User: The target is a DUF4406 domain-containing protein: MNIYISGPIEGVDNYREKFERAKRIIEKGENKVINPAGLDLYGLTREQILNLDLVLLNLCDTIYMLKGWESSCGANREFGYALAKGMDIMFERDE

The starting design is a nanobody: QVQLVESGGGLVQPGGSLRLSCAASGFTADILQMAWFRQAPGKEREGVSWLIVFPDRATYVDSVKDRFTISRHNANNTVYLQMNMLKPEDTAIYYCAARSGNTFRRAVNAMDYWGQGTQVTVSS

The predicted pose of the binder on its target:
């Protein structure tokens, strides 16, 4: 599976750690993962970053929703896009 | 054991309405989604509507959009399908389905539990 990780970034001090933890869990199943929070995007405008994120999401067949996504405007938009596109949707769970 | 029991089917005239119910029992707290599927004579079973139990989000196949509404009663594991502006093409056996785990999927073969079905007939 090609999996895009979606979740809260703005206002979350340790967001990179949360995205990276999810990536490691998903990769145990030998899935391919796109972690947008792990990309070095220096030199790109905000508009270019948004377009890149849409391209990355569109290359995936599955979206992985991090905990707290319900309160994130960006994650909610990605969730709606994935649902409309007919993607599979995974939700992060406590173990 | 998980059990799904449909009810509310029947005979209705074109343009009429029906409300199907799916009573679920034997579930743990891990049901992720509920869905309605249908199967017309001589056709394959197809999805109609899907409900993600949390955050309570619904989606529909295009042919029933704006006519059918899937909903869930907050107090129990009962799911409804409100069917308005019914057409002869909606004639089918309607099945309730459910999926557990953490992944929402639409495919027939992805459902973990099935009801026995209820007949809906729309005829003049």

How does it sit?

Expert: With each chain numbered sequentially, CDR3 runs along a target strand. Binder N102 and F104 form backbone hydrogen bonds with target F91 and I89, while binder R105 makes a salt bridge to target D88. CDR2 leans against the target's helical residues W69, E70, F79 and L83, and CDR1 touches target F91. All structures and binding changes here are computed, with nothing measured in a lab.

User: If L32M/R106H were built, would it beat this baseline at binding the target?

Expert: Probably not; it is predicted to fall far short, with no reliable placement on the target. In the baseline, binder L32 touches target F91, and binder R106 hydrogen-bonds to the backbone of target L83. Histidine may be too short to reach, but either mutation could be responsible.

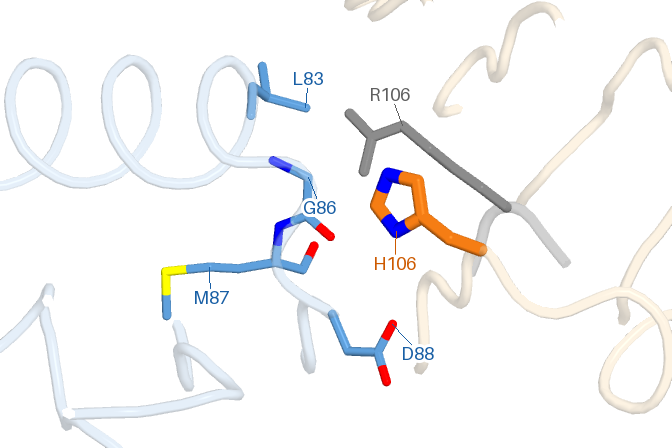
R106H near target L83, G86, M87 and D88, with the old side chain gray, the new one orange and target residues blue. Dashes in these pictures mark polar contacts in a single prediction; only those that persist from model to model count as bonds in the text.

User: What happens to affinity with F54H/F104V?

Expert: Predicted affinity falls sharply, and the pose becomes uncertain. Binder F54 normally rests against target E70, and binder F104 against target L83 and I89. Both mutations remove a large hydrophobic ring, and their effects can't be separated here.

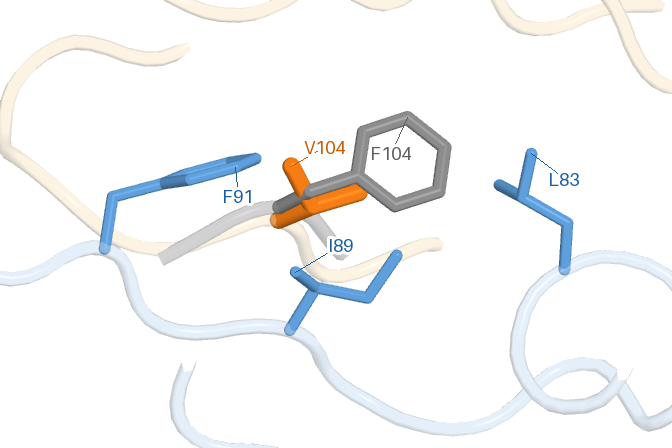
F104V beside target L83, I89 and F91.

User: Does F104L alone compromise binding?

Expert: Yes, severely, according to the prediction, which yields no trustworthy complex. Leucine is still hydrophobic and could make the same backbone bond to target I89, so the site probably needs phenylalanine's size or flat shape.

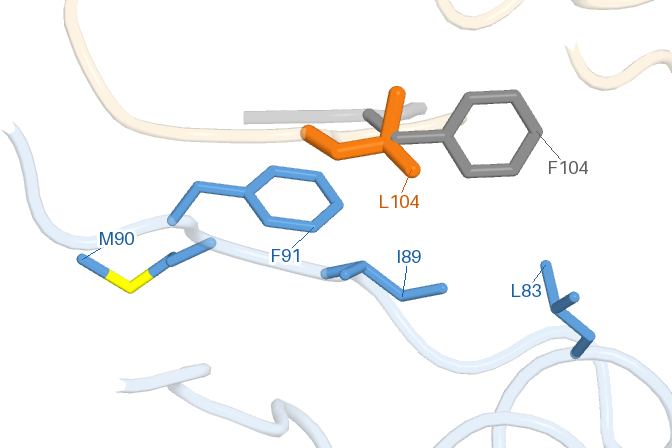
F104L among target L83, I89, M90 and F91.

User: How would R105S change engagement with the target?

Expert: It is expected to weaken engagement greatly, leaving no dependable pose. Binder R105 lies against target D88 and pairs with its negative charge. Short, neutral serine can't form that salt bridge, which likely explains the loss.

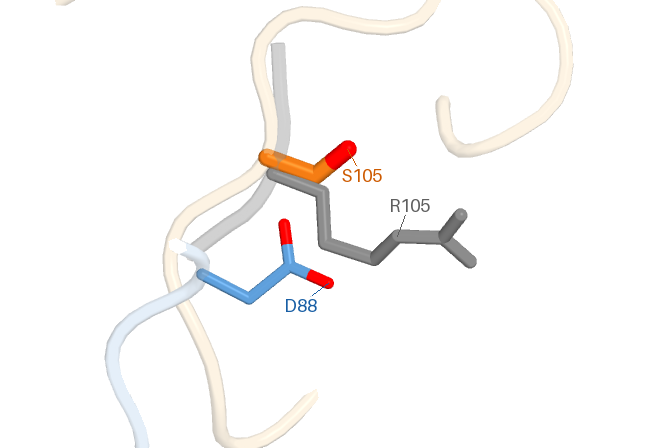
R105S, overlaid on the baseline pose, near target D88.

User: Would an R57V/A107R design outperform the baseline?

Expert: Most likely, yes; it is predicted to bind better and becomes the baseline. Binder V57 touches target F79 as the arginine does, and a small nonpolar side chain may suit that aromatic surface better. Neither alanine nor arginine at binder position 107 makes a steady contact, and binder F104 loses its contact with target L83. The contacts don't clearly explain the gain or show which mutation supplies it.

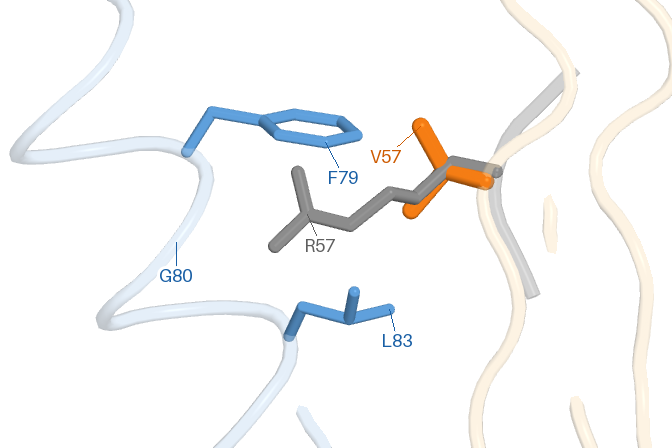
R57V beside target F79, G80 and L83.

User: What does adding I52V/P55F do to affinity?

Expert: Modelled affinity drops steeply, and the nanobody finds no convincing position. In the baseline, binder I52 contacts target F79 and F91, and binder P55 meets target W69. Valine might leave a gap, or phenylalanine might crowd its neighbors.

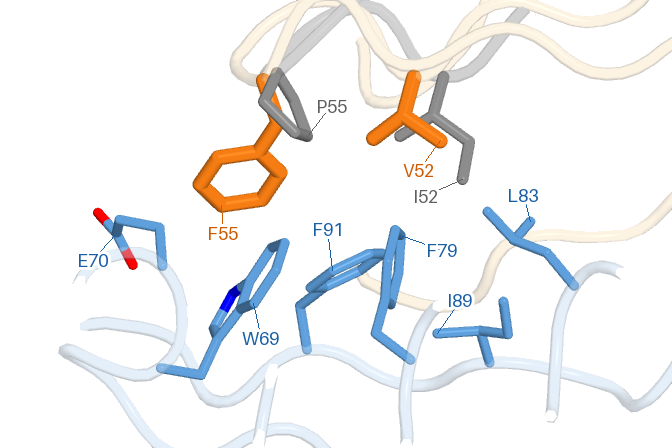
I52V/P55F near target W69, F79 and F91.

User: Does T103V/F104H hurt binding?

Expert: Yes, the predicted loss is large, and the binding mode is unresolved. Binder T103 ordinarily lies against target M90, and binder F104 against target I89. Histidine keeps a ring but is smaller and more polar, while valine removes threonine's hydroxyl. Either could matter.

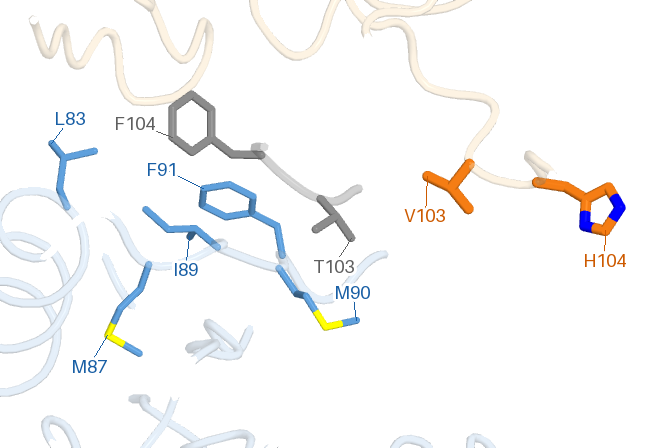
T103V/F104H, overlaid on the baseline pose, near target I89, M90 and F91.

User: How does T103I by itself affect engagement?

Expert: Computed engagement is much weaker, with no credible docking. A more hydrophobic partner might seem to suit target M90, yet binder T103 is preferred. Isoleucine and valine both lack its hydroxyl, which may help the loop hold its shape, though the contact with M90 doesn't establish that.

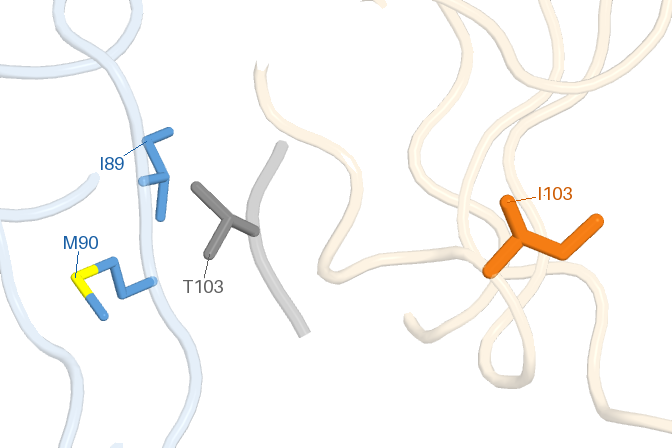
T103I, overlaid on the baseline pose, beside target I89 and M90.

User: Suppose V57Q/G101E were made. Would it beat the baseline?

Expert: Probably not; it is predicted to do far worse and has no well-defined pose. Glutamine puts a polar group where binder V57 meets target F79. Binder G101 only grazes target R93, and although glutamate could pair with that arginine, the loop may need glycine's flexibility. Neither explanation is tested separately.

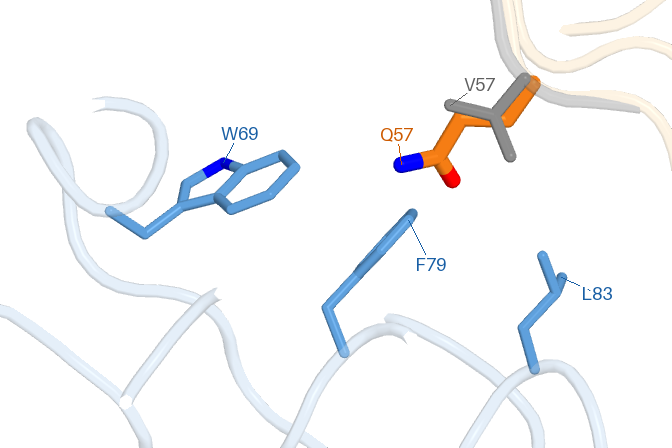
V57Q, overlaid on the baseline pose, near target W69, F79 and L83.

User: Where does affinity go with G101Y/R106Q?

Expert: Far down in the prediction, with the placement left in doubt. Binder R106 in this baseline hydrogen-bonds to the backbone of target L83, G86 and M87, an arrangement glutamine would struggle to reproduce. Tyrosine also adds bulk at binder G101, next to target R93, so the cause remains ambiguous.

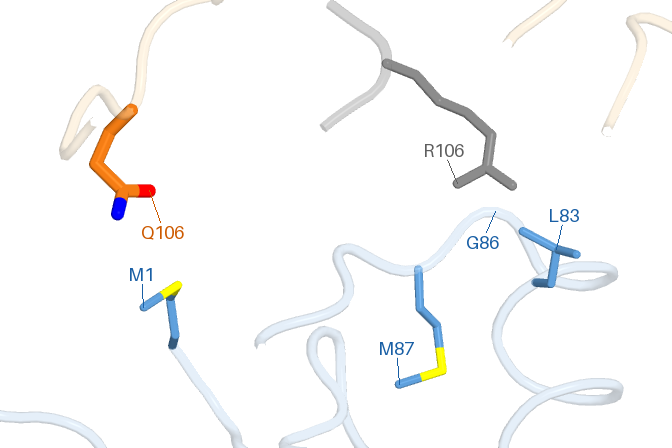
R106Q, overlaid on the baseline pose, near target L83, G86 and M87.

User: With R107 now present, does R105S compromise binding?

Expert: Yes, it is again predicted to be far worse, with no reliable complex. Binder R105 still provides the baseline's salt bridge to target D88, and the nearby arginine apparently can't stand in for it.

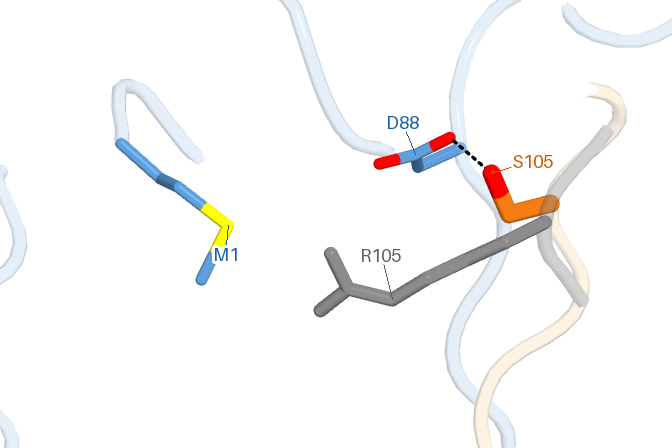
R105S near target M1 and D88.

User: How would I52Y/F104L alter engagement?

Expert: It is expected to weaken it drastically, and no clear pose emerges. Tyrosine may be too bulky where binder I52 meets target F79 and F91. However, F104L removes the ring beside target I89 and is damaging alone in the starting design, so this says little about tyrosine.

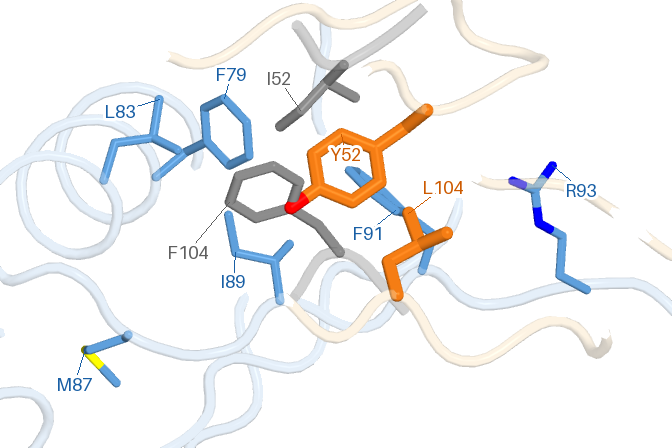
I52Y/F104L near target F79, L83, I89 and F91.

User: Would A58D/F104L bind better than the baseline?

Expert: Probably not; the prediction is much poorer and the orientation uncertain. Binder A58 just brushes target L83, so aspartate would bring charge near a hydrophobic residue. Losing binder F104's ring against target I89 could account for the result on its own.

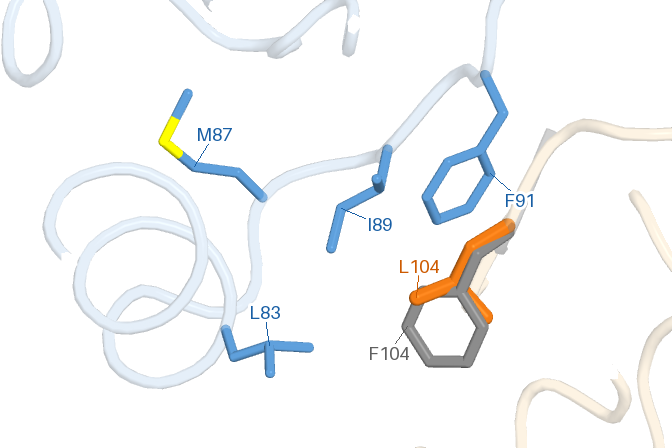
F104L beside target L83, M87, I89 and F91.

User: What happens to affinity when V53I is introduced?

Expert: Predicted affinity holds about steady. Neither side chain at binder position 53 keeps a contact with the target, which probably explains why the extra carbon matters so little. The baseline keeps valine.

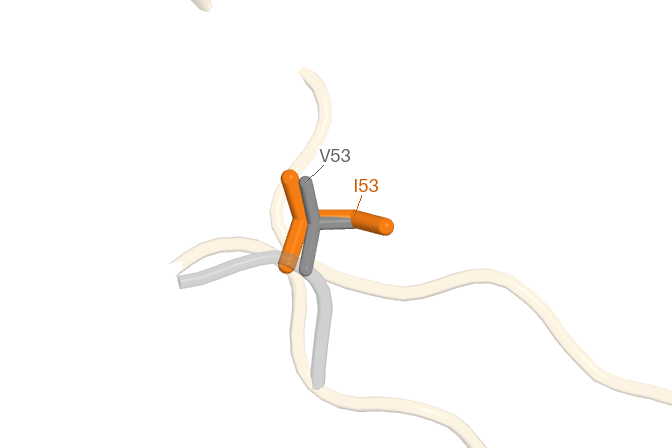
V53I, with no target residue close enough to be drawn.

User: Does I52L cost any binding?

Expert: No, it roughly matches the baseline in the prediction. Binder L52 keeps isoleucine's contacts with target F79 and F91, suggesting that a similarly sized aliphatic side chain serves as well. Binder V57 also gains a contact with target L83, without a clear benefit, so I52 stays.

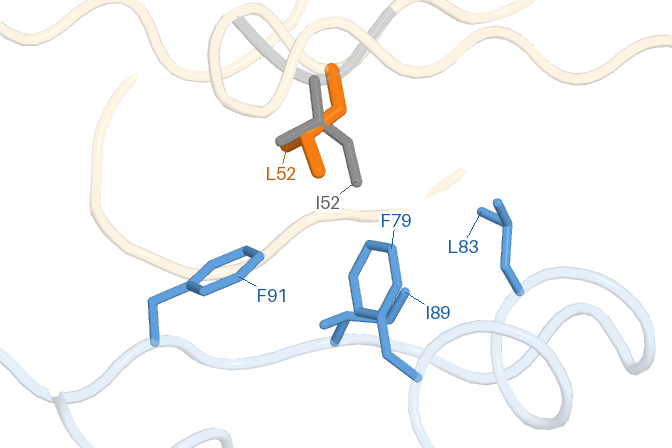
I52L among target F79, L83, I89 and F91.

User: How would P55L change engagement?

Expert: It is predicted to strengthen engagement, and it is carried forward. Binder P55 touches only target W69, whereas L55 reaches W69, F79 and F91. Leucine seems to fill this aromatic patch more fully, with flexibility that the phenylalanine in I52V/P55F may lack. Elsewhere, binder F54 gains a contact with target F91, and binder R107 forms a salt bridge with target D88.

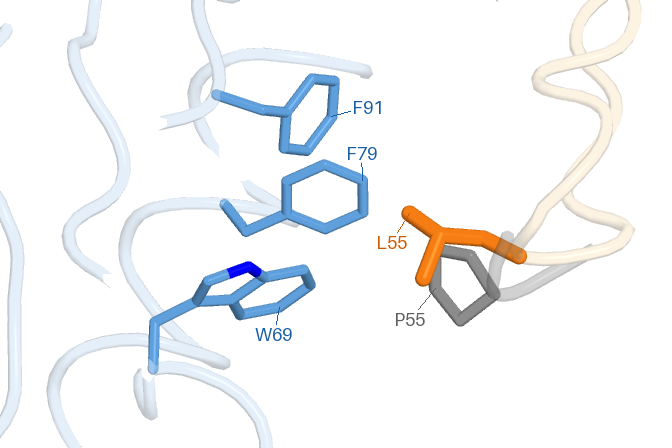
P55L beside target W69, F79 and F91.

User: Which design is best overall?

Expert: The one carrying P55L/R57V/A107R, which has a confidently modelled interface and is predicted to bind far better than the start: QVQLVESGGGLVQPGGSLRLSCAASGFTADILQMAWFRQAPGKEREGVSWLIVFLDVATYVDSVKDRFTISRHNANNTVYLQMNMLKPEDTAIYYCAARSGNTFRRRVNAMDYWGQGTQVTVSS

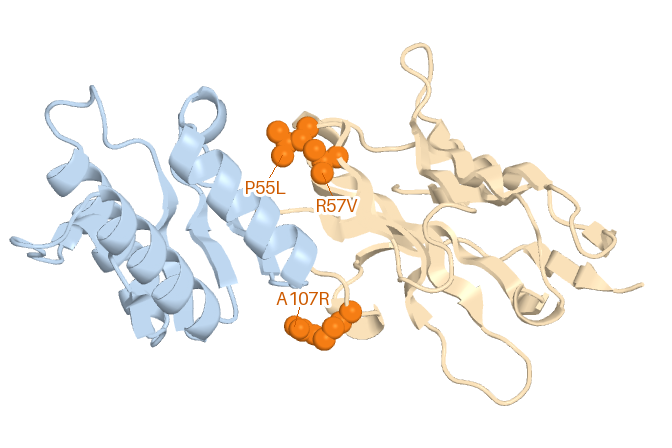
The final complex, with the target pale blue, the binder pale orange and the side chains changed from the start as orange spheres.

User: So what does this target want from a binder?

Expert: The predictions favor a CDR3 that pairs with the target strand, through backbone bonds from binder N102 to target F91 and from binder F104 to target I89. They favor phenylalanine at binder 104, threonine at 103 against target M90, and arginine at 105 for target D88, joined by R107 in the best design. Binder R106 bonds to the target backbone at L83, G86 and M87 and looks worth keeping, as does binder G101, though both are only changed alongside other mutations.

Against the target's aromatic W69, F79 and F91, the predictions favor medium-sized or small aliphatic side chains in the binder: isoleucine or leucine at 52, leucine at 55 and, less certainly, valine at 57. Binder L32 and F54 add cover on target F91, and binder T59 rests on target L83. The clearest things to avoid are shrinking binder F104, removing the charge of R105 and swapping T103 for a larger hydrophobic residue, since even conservative-looking changes along this strand can carry a large predicted cost.